# Antibody variants against a DUF2795 domain-containing protein

The target was a DUF2795 domain-containing protein from Intrasporangiaceae, and the binder was an antibody Fv. All structures and binding effects described here were computed rather than measured, and may be mistaken.

Target sequence: MTAPTTSPAHHDGQSPPAWADDLATYLGPTAFPAAHDHLAATLIQRHAPSHLLWLLATAPRHREFQSLDELVAQIGRSTTVPPGALEPS

Starting design, numbered sequentially along each chain: VH: EVQLVQSGAEVKKPGSSVKVSCKASGGTSGDSAISWVRQAPGQGLEWMGGILTEYGVANYAQKFQGRVTITADESTSTAYMELSSLRSEDTAVYYCARDDLGESSPFSLFDSWGQGTLVTVSS VL: NFMLTQPHSVSESPGKTVTISCTRSSGSIDDSNVYWYQQRPGSAPTTVIIRGSGRPSGVPDRFSGSIDSSSNSASLTISGLKTEDEADYYCQSIDEENAYVVFGGGTKLTVL

In silico complex, binder last:
Amino acid sequence: MTAPTTSPAHHDGQSPPAWADDLATYLGPTAFPAAHDHLAATLIQRHAPSHLLWLLATAPRHREFQSLDELVAQIGRSTTVPPGALEPS
Amino acid sequence: EVQLVQSGAEVKKPGSSVKVSCKASGGTSGDSAISWVRQAPGQGLEWMGGILTEYGVANYAQKFQGRVTITADESTSTAYMELSSLRSEDTAVYYCARDDLGESSPFSLFDSWGQGTLVTVSS
Amino acid sequence: NFMLTQPHSVSESPGKTVTISCTRSSGSIDDSNVYWYQQRPGSAPTTVIIRGSGRPSGVPDRFSGSIDSSSNSASLTISGLKTEDEADYYCQSIDEENAYVVFGGGTKLTVL
């Protein structure tokens, strides 16, 4: 299975992707700072549409996010990865 | 090293349901997603949906919304896909595929595929 | 919602080079979410390219992938073609609005 990783490759500062606005519906400023698992639990508790949890799944799992903007940037972040690409950059 | 073994072929009548299983060995401790992809004879690959095994949360392609149910049982490392209201055009090989959701982000990678399960729908 | 368009078939002689295109119909193609799979007859697909250009362990270096932003397409290039490369090839990307996996229509590669 492929995790749905569809990033607008980094925000260019013009407009957020539509899914980012949807995340904001469920993750207001008071949800942060938070670790990945806490954000996932919040989305589940608030009955967010499943695709939002799937997008969250593509963000780094072992860190704390300070804001929604930071989270959205990490979901949308593109990396060019050489052969053997499952190693962290 | 992750191996996905699927349940055996099925012959079904129109209007019935089928449930295919996909058992994983070697690395399903909540850091993966399992997708279901089907392939009709002579046709291409078609994603049906998948499940985040840690959370039990499924996402479905629009075409299959309402007819497919994908579940997972972490205690047995097994995912299931059930397709209801079968029609002859649902005759296909059904694959499960694993996506390793490890530290690397973003990525969409089917790193392991099951052997496929032929489902034949005939009157 | 977008489609990925591939040529239906390509053919080339052993030792030569072939390129298979994958054009995204709407929205910009992004190398972070383009993948290529090889499927030999009667077998499950296997991954040959990740994130536009990466090669998983065990994939020969004669397989390479690239992105062309100006044509909104990805390409799989196979150099030094061998008869064992005869297979169907699929590109895959993600519809980020819905978190859907999208496959291209597939390309049959014949090695003559």

The starting design sat mainly on a target helix bearing Ser50, Leu53, Trp54 and Ala57. Heavy-chain Leu52, Val57, Ala58 and Asn59, in CDR-H2, met this helix through packing and hydrogen bonds, while heavy-chain Ala33 lay against target Trp54. Nearby, heavy-chain Tyr55 hydrogen-bonded to target Asp37, and heavy-chain Glu54 formed a salt bridge with target Arg61. Light-chain CDR-L3 touched target Ala18, His51 and Leu55. Each mutant was built on, and compared with, the best design so far, called the template.

Mutant 1. With light-chain Ile94 to Leu in place, the binder was predicted to outbind the template. In CDR-L3, isoleucine had made no lasting contact, whereas leucine grazed target Leu55 and Thr58. The pose shifted, and light-chain Asp30 gained a salt bridge to target Arg77. Moving the side chain's branch point may have let the loop settle differently. Leu94 was carried forward.

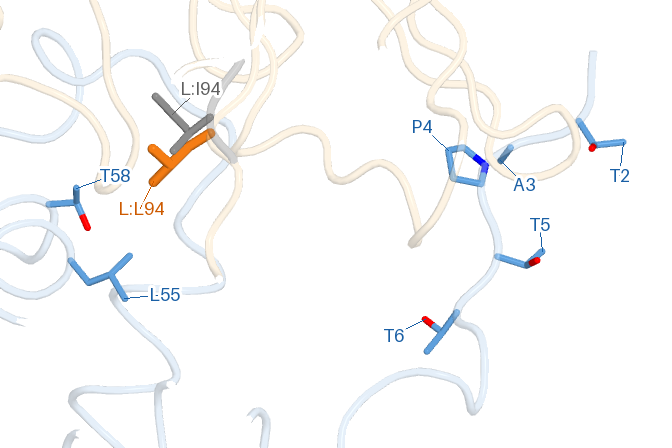
Light-chain Ile94 to Leu, with the old side chain gray, the new one orange, and target residues including Leu55 and Thr58 blue. Each close-up shows one of several predicted models, with close polar atoms joined by dashes; a bond that most other predictions lack is treated as absent in the text.

Mutant 2. Relative to the template, heavy-chain Asp31 to Phe, heavy-chain Leu52 to Ile and light-chain Gly54 to Ser greatly weakened the predicted association. Leu52 had packed against target Leu53, Trp54 and Ala57, Asp31 had skimmed target Arg61, and Gly54 had no stable contact. The mutant could not be placed reliably, and no single substitution could be blamed. The template stayed.

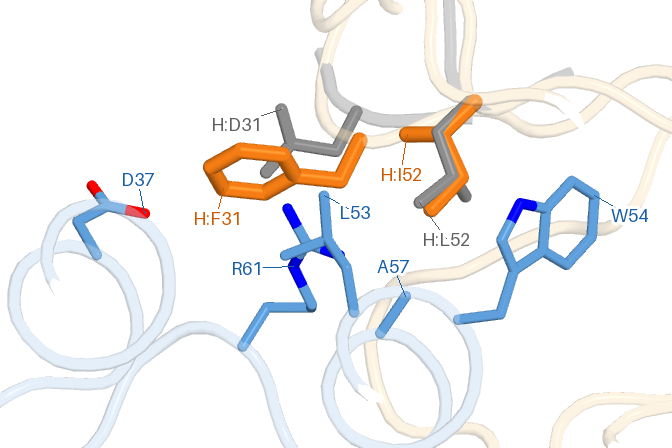
Heavy-chain Leu52 to Ile and Asp31 to Phe, overlaid on the earlier pose near target Trp54 and Arg61.

Mutant 3. For heavy-chain Gly50 to Met, Gly102 to Tyr and Glu103 to Gly, the computed affinity declined steeply. The original residues had lightly touched target Trp54, Arg61 and Pro83, respectively. Replacing glycines can crowd neighbors or strain a backbone, but without a dependable pose the cause remained uncertain. All three were discarded.

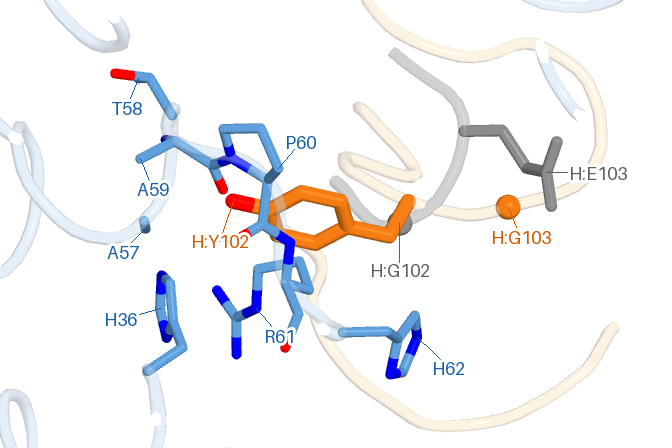
Heavy-chain Gly102 to Tyr and Glu103 to Gly, overlaid on the earlier pose near target Arg61 and His62.

Mutant 4. Heavy-chain Tyr55 to Asn seemed, in the model, to favor complex formation over the template. Tyrosine had covered target Ala40, Ile44 and Leu53, while asparagine reached only Ile44. Heavy-chain Asn59 gained a hydrogen bond to target Ser50, and light-chain Ala99 met target Trp54, although heavy-chain Leu101 lost its packing against target Ala57. The smaller residue perhaps let CDR-H2 seat better. This became the template.

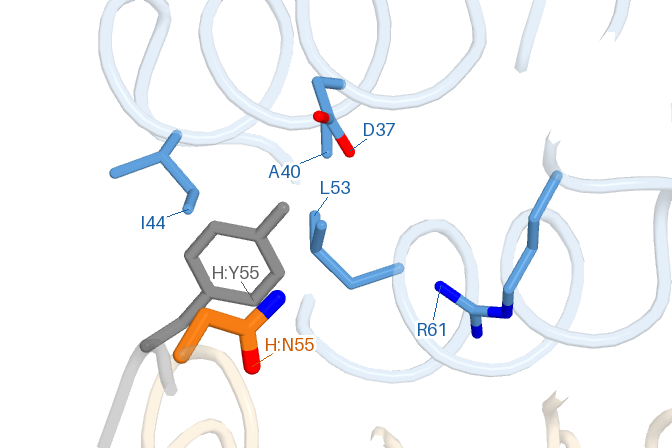
Heavy-chain Tyr55 to Asn, with target Ala40, Ile44 and Leu53.

Mutant 5. The heavy-chain Leu101 to Trp variant was dropped, as it was predicted to bind worse. In CDR-H3, leucine had rested against target Arg61 and hydrogen-bonded to it through the backbone. Tryptophan did neither and only brushed target Ala57. The pose moved, and light-chain Ala99 came away from target Trp54, suggesting that the bulky ring fitted poorly.

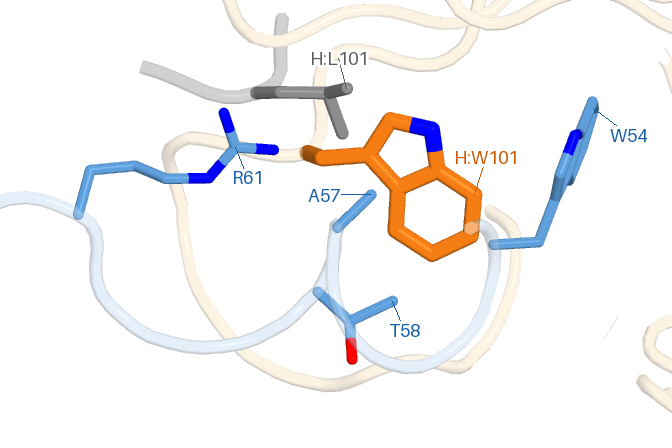
Heavy-chain Leu101 to Trp, with target Ala57 and Arg61.

Mutant 6. With heavy-chain Ser105 to Pro, heavy-chain Pro106 to Ser and light-chain Ser32 to Met in place, the modelled binder outbound the template. Position 105 traded a faint contact with target Pro82 for one with Thr80, and position 106 left target Thr58. Position 32 grazed target Gly76 and Thr79 instead of Gly76 and Arg77. Heavy-chain Phe107 and light-chain Ala99 both lost packing against target Trp54. These contacts did not explain the gain, though moving the proline may have reshaped CDR-H3. All three were kept, with none individually credited.

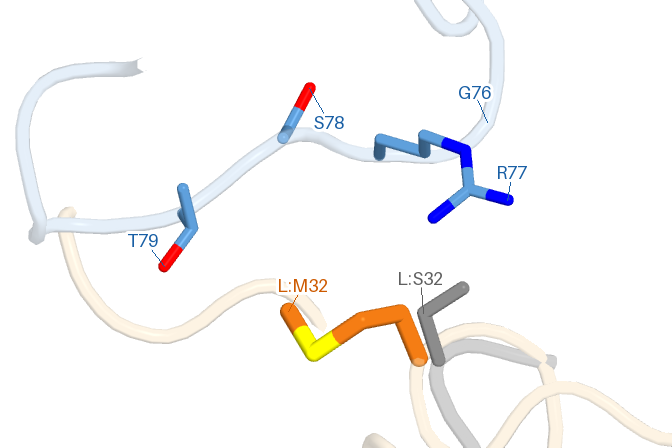
Light-chain Ser32 to Met, with target Gly76, Arg77 and Thr79.

Mutant 7. Relative to the template, heavy-chain Gly50 to Asn severely weakened the computed association and was rejected. This CDR-H2 glycine had just reached target Trp54, and the mutant yielded no trustworthy pose. There may be little room for a side chain here, a reading also consistent with the methionine in mutant 3.

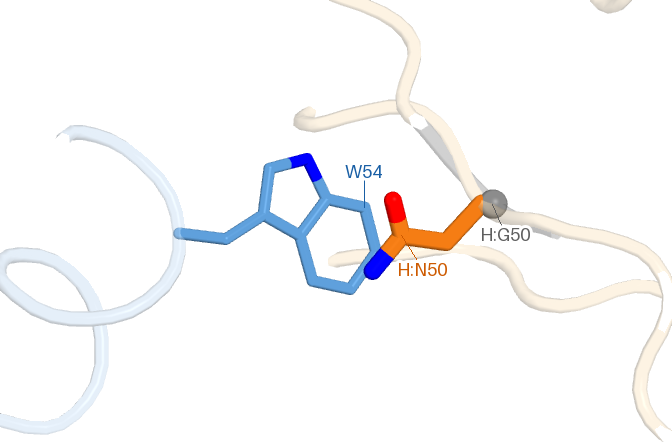
Heavy-chain Gly50 to Asn, overlaid on the earlier pose beside target Trp54.

Mutant 8. For the heavy-chain Asn55 to Tyr variant, the predicted affinity fell sharply. Tyrosine kept the contact with target Ile44 and added packing against Ala40 and Leu53 and a hydrogen bond to Asp37. However, the pose shifted and brought heavy-chain Glu54 near target Asp37. Repulsion between these carboxylates, or poorer seating of the loop, may have outweighed the extra contacts. Asn55 stayed.

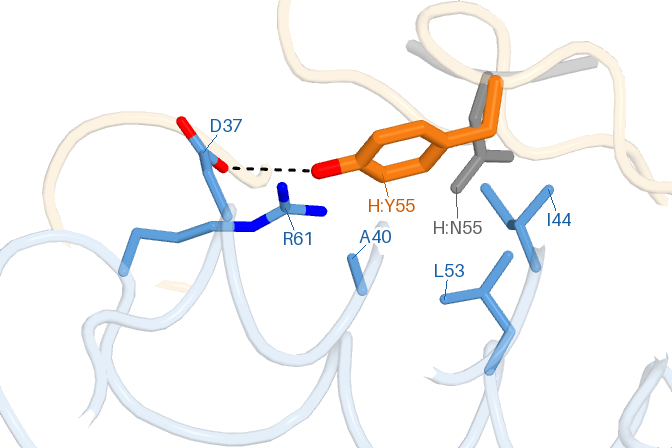
Heavy-chain Asn55 to Tyr, with target Asp37, Ala40, Ile44 and Leu53.

Mutant 9. Compared with the template, heavy-chain Asn59 to Ser was predicted to strongly disfavor complex formation. Both residues lay against target Trp54, but only asparagine hydrogen-bonded to target Ser50, so serine was probably too short to bridge the gap. Heavy-chain Asp31 also lost its packing against target Arg61. Asn59 was retained.

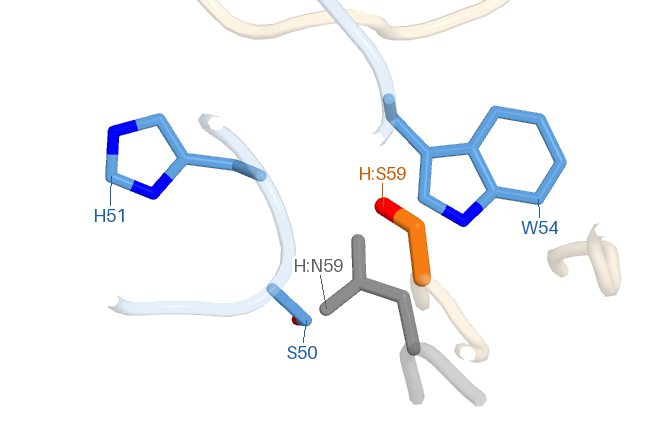
Heavy-chain Asn59 to Ser, with target Ser50, His51 and Trp54.

Mutant 10. The heavy-chain Asp31 to Trp variant was set aside, with far worse predicted binding. The CDR-H1 aspartate had formed a salt bridge with target Arg61. Tryptophan spread across target His36, Ala57 and Arg61, but the pose changed and heavy-chain Glu54 lost its own salt bridge to that arginine. The ring probably gained surface at the cost of displacing its neighbors.

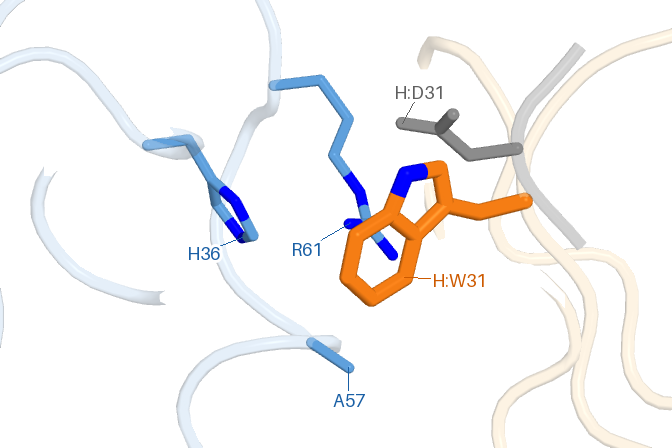
Heavy-chain Asp31 to Trp, with target His36, Ala57 and Arg61.

Mutant 11. With heavy-chain Leu52 to Trp, Asn59 to Tyr and Leu101 to Gln in place, the binder was expected to underperform the template by a wide margin. Leu52 and Asn59 had both pressed against target Trp54, and the Leu101 backbone had bonded to target Arg61. Two new aromatic rings might have crowded the helix, but no reliable pose emerged to show this. None was kept.

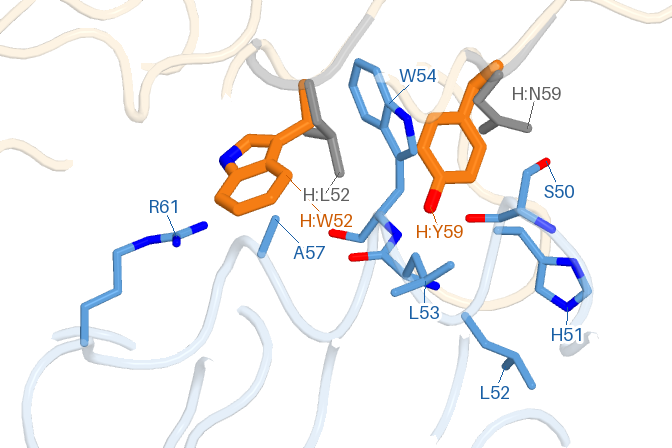
Heavy-chain Asn59 to Tyr and Leu52 to Trp, overlaid on the earlier pose near target Ser50, Leu53 and Trp54.

Mutant 12. Relative to the template, heavy-chain Asp99 to Ser strengthened the predicted association. Neither residue at this CDR-H3 position held a steady target contact. Instead, the pose adjusted, and heavy-chain Trp47 and Phe107 closed onto target Trp54. The benefit therefore seemed indirect, with a smaller, uncharged residue perhaps allowing closer aromatic packing. Ser99 joined the template.

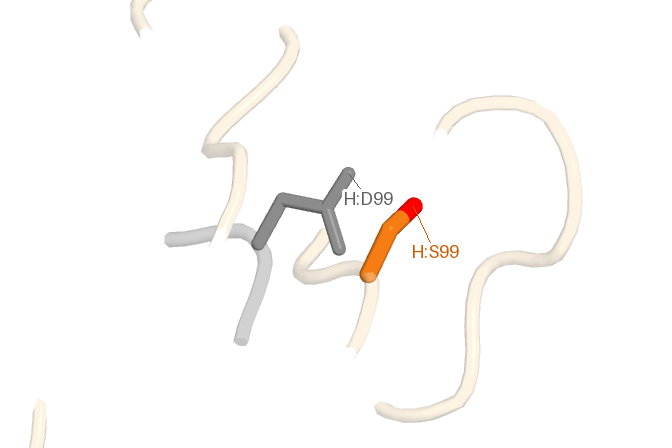
Heavy-chain Asp99 to Ser, with no target residue near enough to draw.

Mutant 13. For the light-chain Ser57 to Phe variant, the computed affinity held roughly steady. The CDR-L2 serine had no lasting contact, whereas phenylalanine lay against target Gly84 and made a backbone-to-backbone hydrogen bond with it. That loop, near the end of the target chain, may be too mobile to reward contact. The template was unchanged.

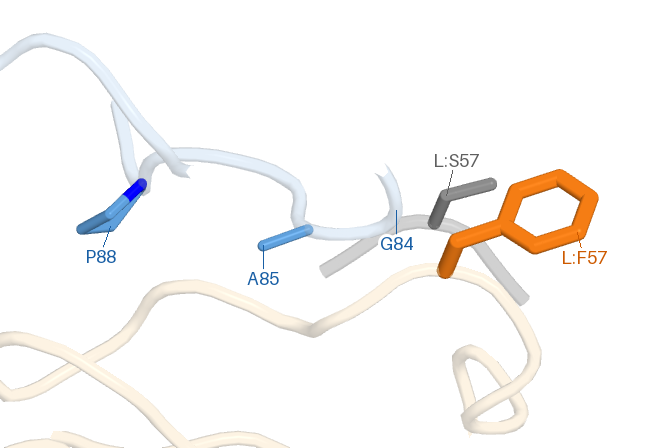
Light-chain Ser57 to Phe, with target Gly84, Ala85 and Pro88.

Mutant 14. In the model, heavy-chain Asp31 to Lys seemed to leave complex formation essentially unaffected. Lysine still packed against target Arg61 but lost the salt bridge, and heavy-chain Glu54 approached the like-charged target Asp37. Tolerance of a charge reversal suggested that bulk, more than lost charge, had been tryptophan's problem here. Asp31 remained.

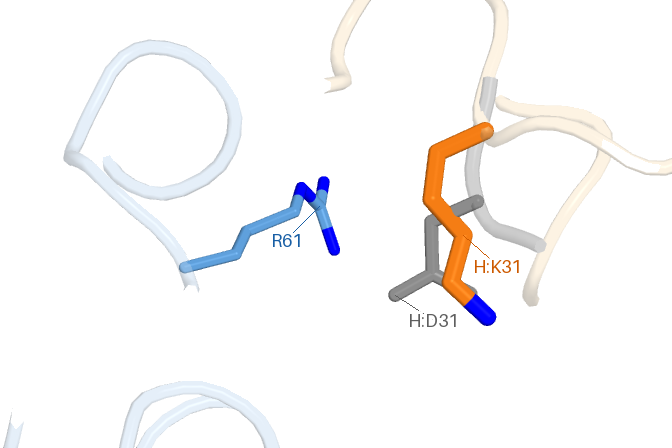
Heavy-chain Asp31 to Lys, with target Arg61.

Mutant 15. The heavy-chain Ser35 to Lys variant was dropped for weaker predicted binding. In CDR-H1, serine had only grazed target Trp54, while lysine packed against it. The added contact did not itself explain the loss, but burying a charge beside that ring may have been costly.

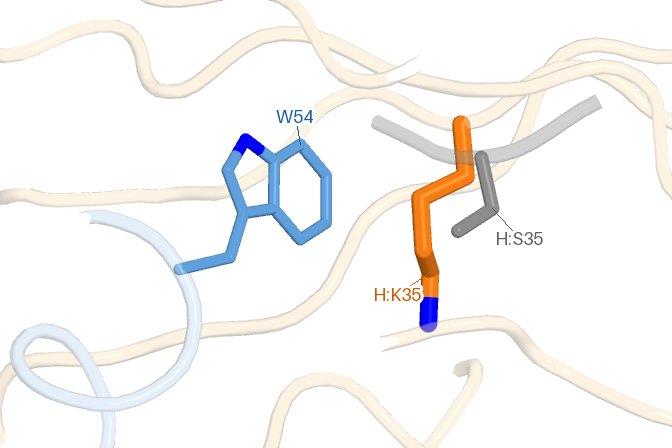
Heavy-chain Ser35 to Lys, with target Trp54.

Mutant 16. With heavy-chain Leu101 to Glu in place, the binder was predicted to underperform the template. Glutamate preserved the backbone hydrogen bond to target Arg61 and added a salt bridge, yet heavy-chain Trp47 lost its packing against target Trp54. The new ion pair may not have repaid that loss or the cost of stripping water from a carboxylate. Leu101 stayed.

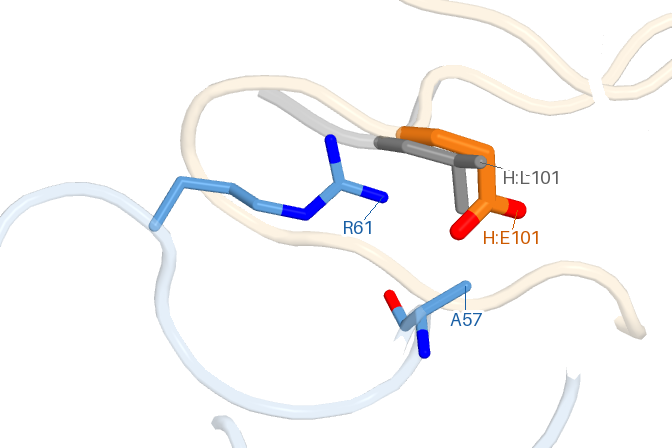
Heavy-chain Leu101 to Glu, with target Ala57 and Arg61.

The best design overall was mutant 12, which had a confidently modelled interface and was predicted to bind far better than the start. It carried light-chain Ser32 to Met and Ile94 to Leu, together with heavy-chain Tyr55 to Asn, Asp99 to Ser, Ser105 to Pro and Pro106 to Ser.

Final design: VH: EVQLVQSGAEVKKPGSSVKVSCKASGGTSGDSAISWVRQAPGQGLEWMGGILTENGVANYAQKFQGRVTITADESTSTAYMELSSLRSEDTAVYYCARSDLGESPSFSLFDSWGQGTLVTVSS VL: NFMLTQPHSVSESPGKTVTISCTRSSGSIDDMNVYWYQQRPGSAPTTVIIRGSGRPSGVPDRFSGSIDSSSNSASLTISGLKTEDEADYYCQSLDEENAYVVFGGGTKLTVL

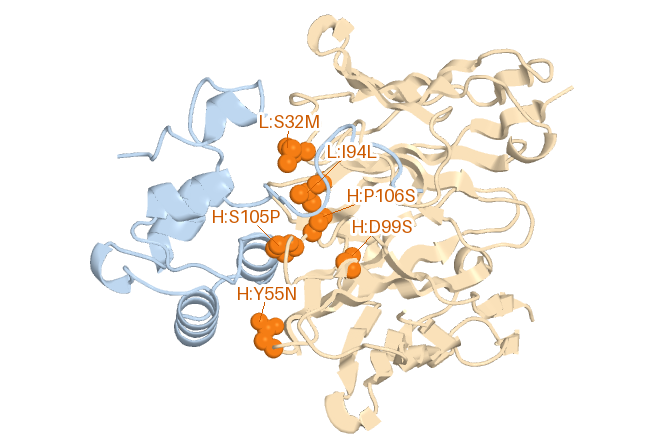
The whole final complex, with the target pale blue, the binder pale orange, and side chains that differ from the start as orange spheres.

The predictions favored surrounding target Trp54 with nonpolar side chains, supplied by heavy-chain Ala33, Trp47, Leu52 and Phe107, while heavy-chain Asn59 reached target Ser50 with its amide. They preferred modest size elsewhere in the heavy chain: glycine at 50, asparagine at 55 and neutral serine at 99. Target Arg61 was held by heavy-chain Glu54, Asp31 and the Leu101 backbone, with lysine tolerated at 31 and leucine the best residue tried at 101. Light-chain CDR-L3 favored leucine at 94 and completed the interface, with Glu96 and Glu97 hydrogen-bonding around target Ala18 and Trp19, and Ala99 against target His51 and Leu55.

The predictions argued against large aromatics at heavy-chain 31, 55 and 101, lysine at heavy-chain 35, glutamate at heavy-chain 101, and shortening heavy-chain Asn59. Added contacts often failed to help, and the seating of the whole binder on the target's Trp54 helix appeared to matter more.